The target is dihydroneopterin aldolase from Nitrosomonas: MDIIFLEAFRIKTLIGIYPWEKKIPQTIELNLEIGLPSKHDYLTDQIEDTLDYAQIVERIRAMLAEQHFSLLETLTENIAQMILTEFQSPWVKVNAAKLDVLDGVRKLGITIERGKRGQPHFS

The starting nanobody, numbered sequentially along its chain, was: QVQLQESGGGLVQPGGSLRLSCAASGSTLRGNNAGWYRQAPGKQREPVAISLNQNYANYAEPVKGRFTISRDNAQNKVYLQMNSLKPEDTAVYYCWLPRLAEREDSWGQGTQVTVSS

Predicted starting complex, target first:
Amino acid sequence: MDIIFLEAFRIKTLIGIYPWEKKIPQTIELNLEIGLPSKHDYLTDQIEDTLDYAQIVERIRAMLAEQHFSLLETLTENIAQMILTEFQSPWVKVNAAKLDVLDGVRKLGITIERGKRGQPHFS
Amino acid sequence: QVQLQESGGGLVQPGGSLRLSCAASGSTLRGNNAGWYRQAPGKQREPVAISLNQNYANYAEPVKGRFTISRDNAQNKVYLQMNSLKPEDTAVYYCWLPRLAEREDSWGQGTQVTVSS
């Protein structure tokens, strides 16, 4: 399975359970790995034959501008499900982290993996 | 136990500027988050700005672009530069350290800012 990746994607959003987190946006850092559909042909050099990662970025920006999450778990799940369903990706891995929010902890985050990563055999 | 003391409040005309200062003792600001809340008469306290560890500054929407939070870890102080002040900025401003592990939120006594013609 071929994978498109987005590394160190930083975006400001309201995130967290504390009262101040509902009012002051924080920067989160996203790292995404997105599986391509099983049928593709790079030799056509056509955008229709691959995922448009620019549209994925803009869809994430729109989601986080319109909806505010309390939990990183919920934020990452919504991103994963959006990619799987709206971009028809067979598999996605989403890492999301808050930066510098705890003393002595540079990043606090979650990684989730959803969908099927081209296994050679199903059990 | 941390102690927080604000200063720099006062009366200012609309469009004016003030710089609030907060001196911390009993705990170092290095490695800690620090910020500002405000409370207008008859309203709940609302967060204004937070300085996250290592110079990450974040602002509530009503003050973004007008207020700047900064810190001096060597002097153990945090500042709020308030520019283009509006009457709706009138409030008691509180220096604040967000809770960390078992330590509860810490608050200063507050400093009055009044924006009036």

Everything said here about structures and binding comes from computational prediction, not measurement.

## Mutant 1

N58F/P98L was predicted to be very unfavorable for binding. In the starting design, N58 in CDR2 hydrogen-bonded to target K12, while P98 in CDR3 only grazed target W20. Phenylalanine cannot keep that hydrogen bond, and leucine removes proline's restraint on the loop. The mutant could not be placed reliably on the target, so neither change could be singled out.

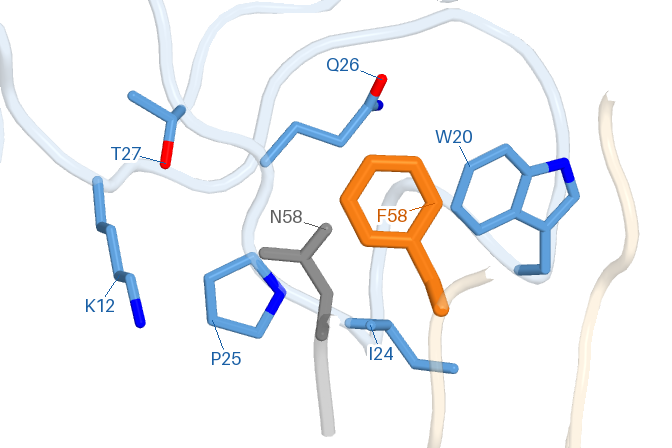
N58F beside target K12, W20 and I24 to T27, with the old side chain gray, the new one orange and the target's residues blue. These views use one predicted model apiece and draw its polar contacts as dashes; the description keeps to bonds found in a majority of the models.

## Mutant 2

With I50V/N58V, predicted affinity worsened sharply. Binder I50, in CDR2, had lain against target W20 and I24, and valine offers that hydrophobic patch less surface. At position 58, valine removed the amide that reached target K12. Either loss may have mattered, but no dependable model of the complex emerged.

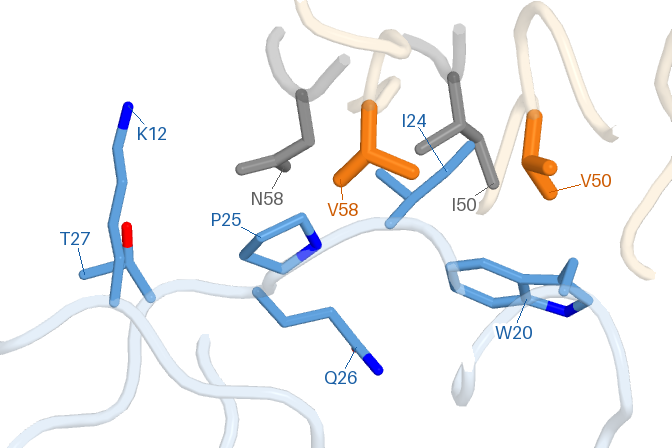
I50V and N58V near target K12, W20, I24 and Q26.

## Mutant 3

Given I50F/N53Y/W96K, the binder was expected to bind far worse. Both I50 and the CDR3 residue W96 had rested on target W20, whereas N53 in CDR2 scarcely reached target D100. The binding geometry became uncertain. Putting a charged lysine beside the target's indole while enlarging residue 50 plausibly disrupted their hydrophobic fit.

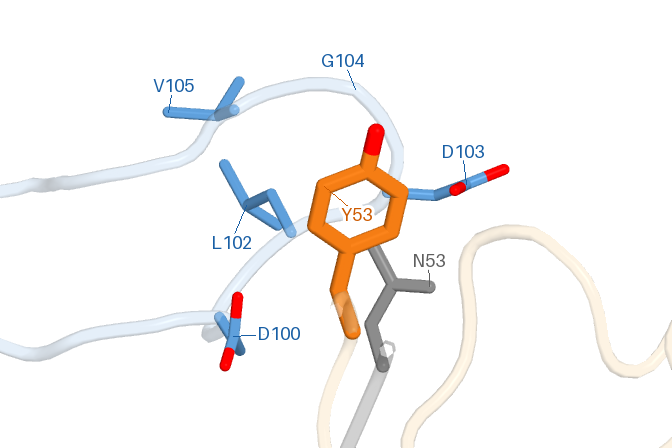
N53Y near target D100, L102 and D103.

## Mutant 4

N33Y/I50M brought a large loss in predicted affinity. The CDR1 residue N33 had hydrogen-bonded to the backbone of target V101, a bond that the much longer tyrosine would be unlikely to reproduce. Methionine kept position 50 hydrophobic but gave up isoleucine's compact, branched shape. No credible arrangement on the target was found, and the starting sequence remained the working design.

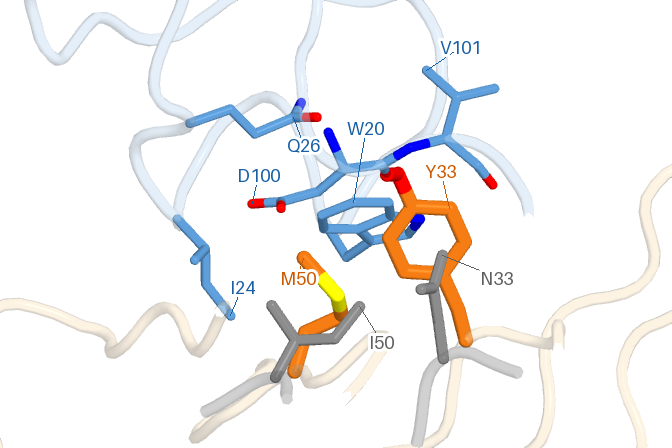
N33Y and I50M near target W20, I24 and V101.

## Mutant 5

Q54G/Y56A far outperformed the working design in the predictions and replaced it. In CDR2, Q54 had hardly touched target D100, and Y56 had leaned on target L99. Now G54 formed a main-chain hydrogen bond with target V101, while A56 both bonded backbone to backbone with D100 and packed against it. Binder L52, N53 and N58 also gained packing on target V101, L102 and Q26, respectively.

Shedding the large side chains probably let CDR2 approach the target loop closely enough to pair backbones. Small residues can thus improve an interface by making room, although the share of each change here was unknown.

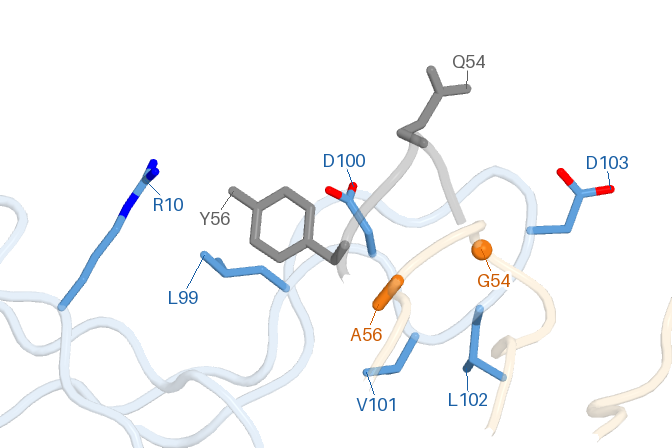
Q54G and Y56A beside the target segment L99 to D103.

## Mutant 6

R30I/L52V severely compromised predicted affinity. R30 in CDR1 had brushed target D103, and isoleucine made no lasting contact. V52 still met target W20 and V101, as leucine had, but binder N53 lost its packing on L102 and N58 shifted from Q26 to W20. Binder K64 also came near the like-charged target K12. The shorter valine may have made CDR2 settle differently, though losing a positive charge near D103 could also have contributed.

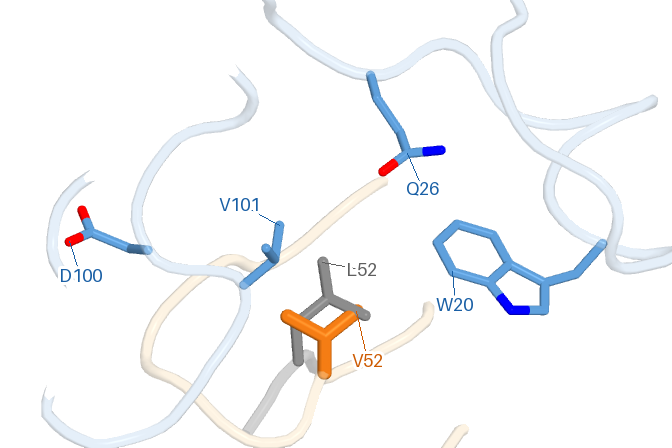
L52V near target W20, Q26 and V101.

## Mutant 7

The effect of A56P/Y59T on binding was computed to be unfavorable. Proline has no backbone NH and restricts the chain's shape, which probably explains why residue 56 lost both its hydrogen bond and its packing with target D100. Binder N55 picked up contacts with target L99, but packing on V101, L102 and Q26 disappeared. Position 59, also in CDR2, stayed at the fringe of target I24 and P25.

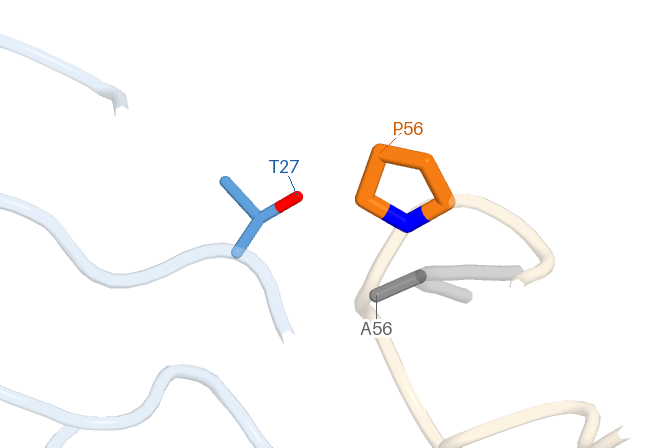
A56P near target T27, with the old binder laid onto the new pose.

## Mutant 8

Modelled affinity improved with L52M/N53A, which became the working design. M52 touched the same target residues as leucine, W20 and V101. A53 gave up most of the asparagine's packing on target L102 and D103, while binder A60 gained contact with I24. These contacts did not clearly explain the gain. The long, flexible methionine may have fitted its hydrophobic partners better, or alanine may have eased the loop's approach.

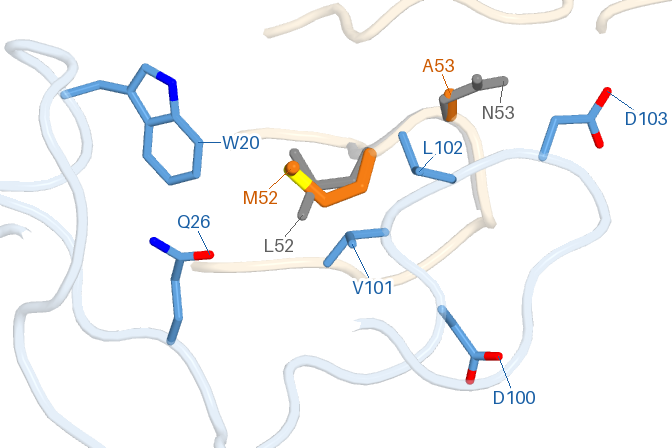
L52M and N53A near target W20 and V101 to D103.

## Mutant 9

A binder carrying A53P/G54N/Y59E was predicted to bind much worse. N54 hydrogen-bonded to target D100 and packed against it, replacing glycine's main-chain bond to V101, while P53 and E59 made only glancing contacts. Binder N55 and A56, however, both lost their backbone bonds to D100. New contacts from I50, M52 and N58 to target I24, Q26 and K12 evidently did not compensate. Adding proline and removing glycine probably reshaped the turn that supported the backbone pairing.

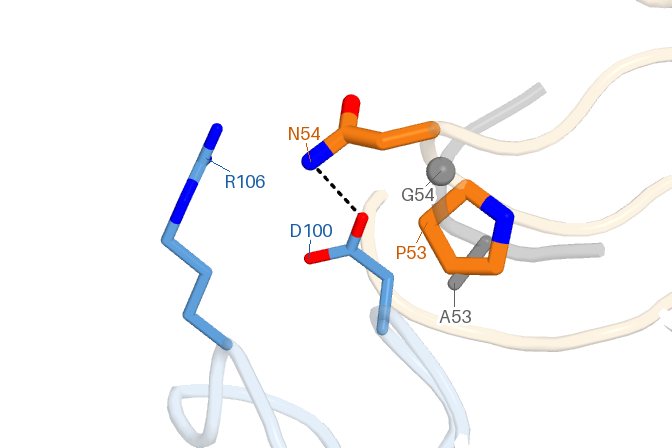
A53P and G54N near target D100 and R106, with the old binder laid onto the new pose.

## Mutant 10

G31L/A56G/N58S showed a steep fall in computed affinity. G56 kept the backbone bond to target D100 but lost the packing that alanine had supplied, and S58 no longer pressed against Q26. In CDR1, L31 lost glycine's faint contact with target D103, and binder A60 left I24. A new salt bridge from binder R30 to D103 and a backbone bond from G54 to D100 were not enough, suggesting that close packing mattered alongside polar bonds.

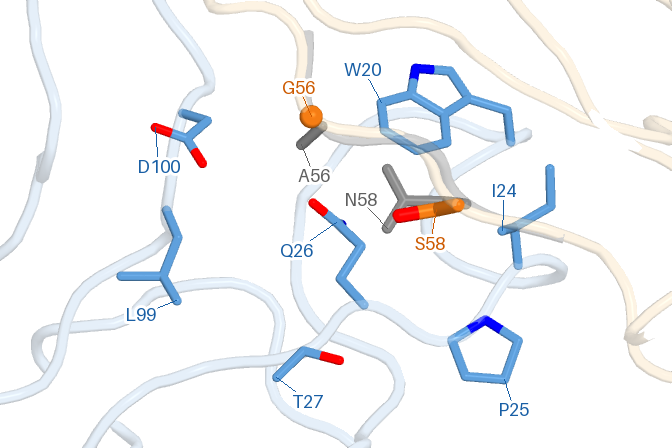
A56G and N58S near target I24 to T27, L99 and D100.

## Mutant 11

A53S/N58D roughly matched the working design in predicted binding and was not carried forward. S53 hydrogen-bonded to the backbone of target D103, which alanine had only skimmed. D58 kept the packing on target Q26 and added a salt bridge to K12, while binder A60 lost contact with I24. Polar groups must shed water to pair up, which may be why these bonds brought no net benefit.

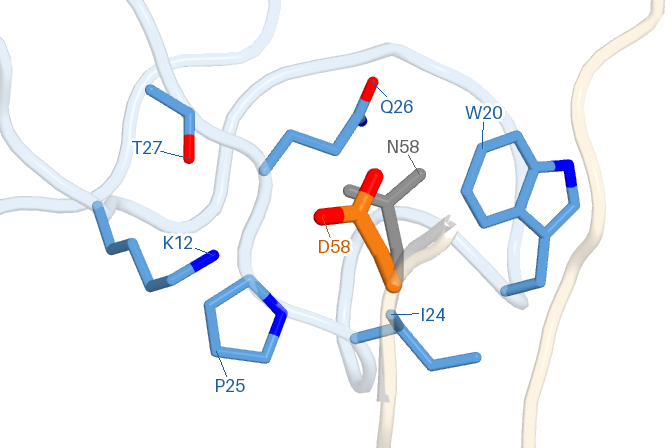
N58D near target K12 and Q26.

## Mutant 12

I50T/G54L badly compromised modelled affinity, and the complex could no longer be predicted with confidence. Threonine put a hydroxyl where I50 had offered hydrocarbon to target W20. Leucine added bulk where G54 had bonded to the backbone of target V101. A poorer hydrophobic match and a crowded turn were both plausible causes.

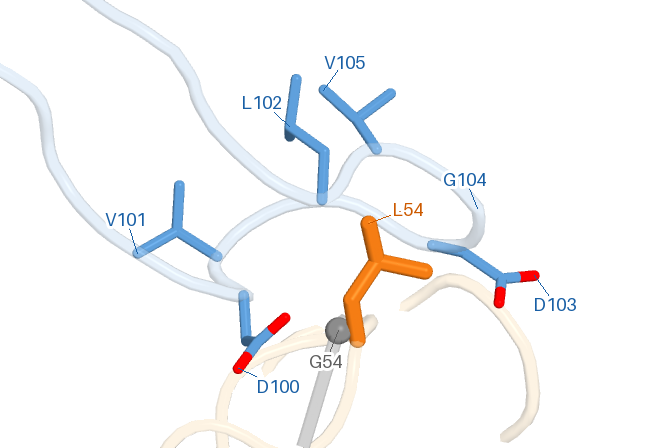
G54L near target D100 to V105, with the variant laid onto the earlier design's pose.

## Mutant 13

G31D/Y59A was predicted to be about neutral for binding, and the working design was kept. D31 placed a negative charge near target D103, where glycine had made little contact. A59, like the tyrosine, only skirted target I24 and P25. Binder I50 regained packing on I24, while N58 and A60 lost theirs on Q26 and I24. The ring at position 59 thus appeared dispensable, and the like charges tolerable.

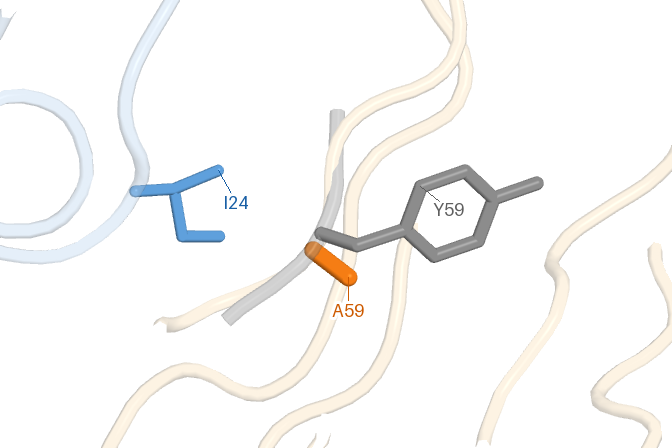
Y59A beside target I24.

## Mutant 14

Predicted affinity worsened greatly with A53L/G54I/N58L, and no trustworthy placement remained. A53 and G54 had lain along the target loop from V101 to D103, and N58 against target Q26. Branched, hydrophobic side chains at 53 and 54 probably obstructed the close approach of the backbones. The effect of L58 could not be separated from theirs.

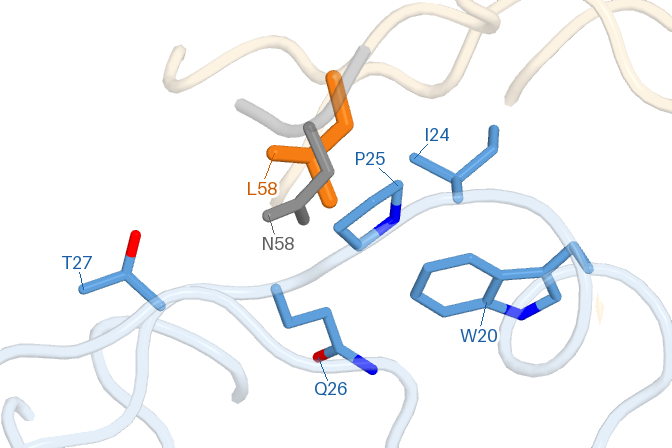
N58L near target W20, I24 and Q26.

## Mutant 15

With N55G/N58F/Y59G, the binder was expected to bind better, and this mutant became the working design. G55 kept the main-chain bond to target D100, which needs no side chain, and G59 remained peripheral to I24 and P25. F58 extended the asparagine's packing on target Q26 to T27 and V101, although binder A60 lost contact with I24.

The broad ring, bridging the target's strand and loop, was the likeliest source of the gain, though the glycines may have helped. N58F had also been part of the first mutant, so its value may have depended on the remodelled CDR2, or been masked there by P98L.

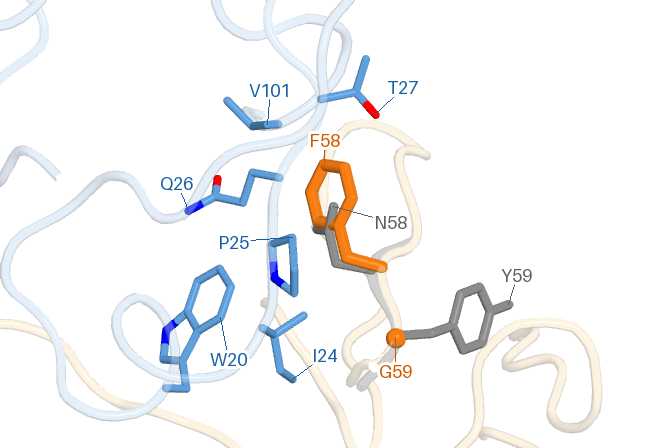
N58F and Y59G near target I24 to T27 and V101.

## Mutant 16

I50T/F58W/G59M gave a large predicted loss in affinity, with no well-defined complex. Threonine again made binder position 50 more polar beside target W20. Tryptophan may have been too large for the place F58 occupied on target Q26, T27 and V101, and methionine added bulk at the margin near I24 and P25. Because I50T had already accompanied a similar loss, the larger ring could not be blamed alone.

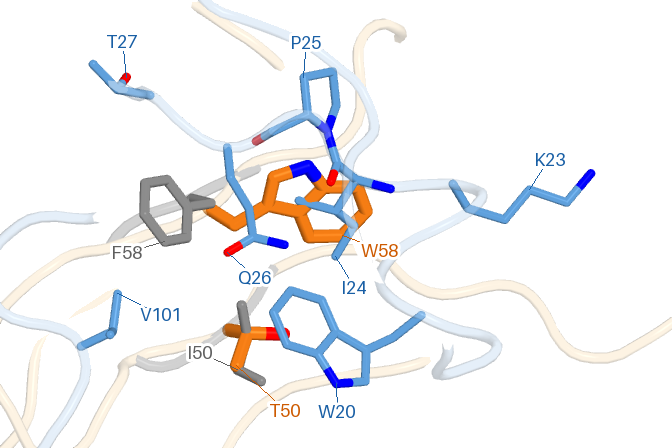
I50T and F58W near target W20, Q26, T27 and V101, with the variant laid onto the earlier design's pose.

## Mutant 17

G31A/F58M underperformed the working design in the predictions. M58 packed on target I24 and Q26 but lost the phenylalanine's contacts with T27 and V101. A31 made no persistent contact, where glycine had only brushed target D103. The loss more likely arose at position 58, where a flexible chain did not cover the same surface as a flat ring.

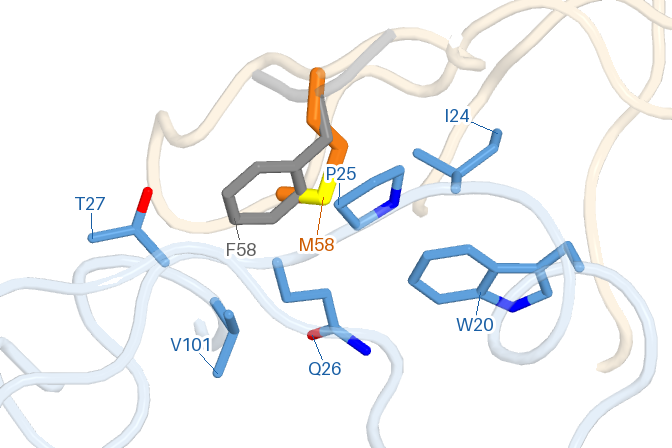
F58M near target I24, Q26, T27 and V101.

## Mutant 18

F58G/W96Y compromised predicted affinity. Glycine gave up the packing on target Q26, T27 and V101, retaining just a faint touch on I24. The smaller Y96 scarcely reached target W20, on which tryptophan had rested. Target I24 gained contact with binder I50 but lost it with the framework residue P47. Both changes removed aromatic surface from the interface, and either could have caused the decline.

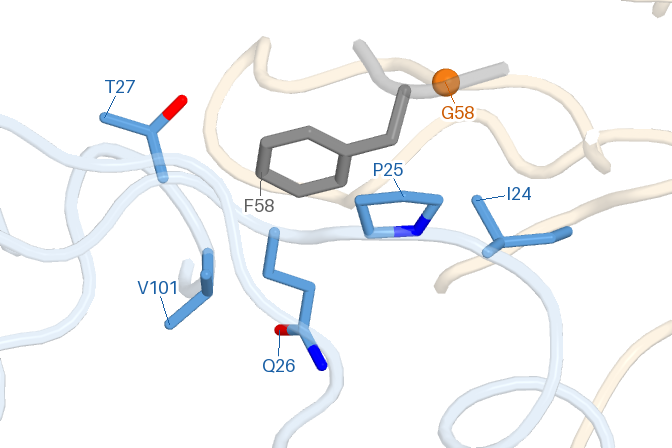
F58G near target I24, Q26, T27 and V101.

## What the predictions favor

The best design was mutant 15, which carried L52M/N53A/Q54G/N55G/Y56A/N58F/Y59G, all in CDR2. Its interface was modelled with confidence, and its predicted binding was far better than that of the starting design.

Its sequence was: QVQLQESGGGLVQPGGSLRLSCAASGSTLRGNNAGWYRQAPGKQREPVAISMAGGAAFGAEPVKGRFTISRDNAQNKVYLQMNSLKPEDTAVYYCWLPRLAEREDSWGQGTQVTVSS

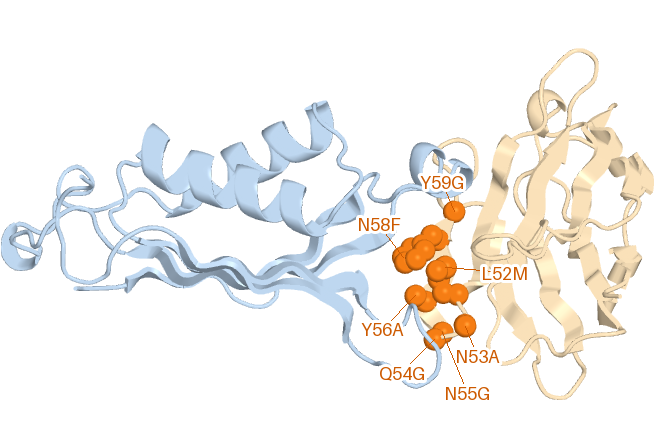
The whole final complex, with the target pale blue, the binder pale orange and the side chains that differ from the start as orange spheres.

The predictions favored hydrophobic cover for target W20, supplied by binder P47, I50, M52 and W96, with P47 also meeting K23 and I24, and M52 reaching V101. Every mutant that replaced I50 or W96, or shortened residue 52 to valine, fared worse, though always in company with other changes.

Along the target loop from D100 to D103, they favored small residues at binder positions 53 to 56. G55 and A56 paired with the backbone of D100, A56 also packed against it, and A53 rested on D103. Serine was tolerated at 53, but mutants with proline at 53 or 56, a side chain restored at 54, or glycine at 56 lost ground.

With that loop trimmed, phenylalanine was the favored residue at binder position 58, spanning target Q26, T27 and V101, while position 59 needed little or no side chain. Added salt bridges to target K12 or D103 came with no predicted gain. Above all, the models favored keeping the backbone pairing and the hydrophobic packing together, and avoiding trades of either for polar side-chain contacts.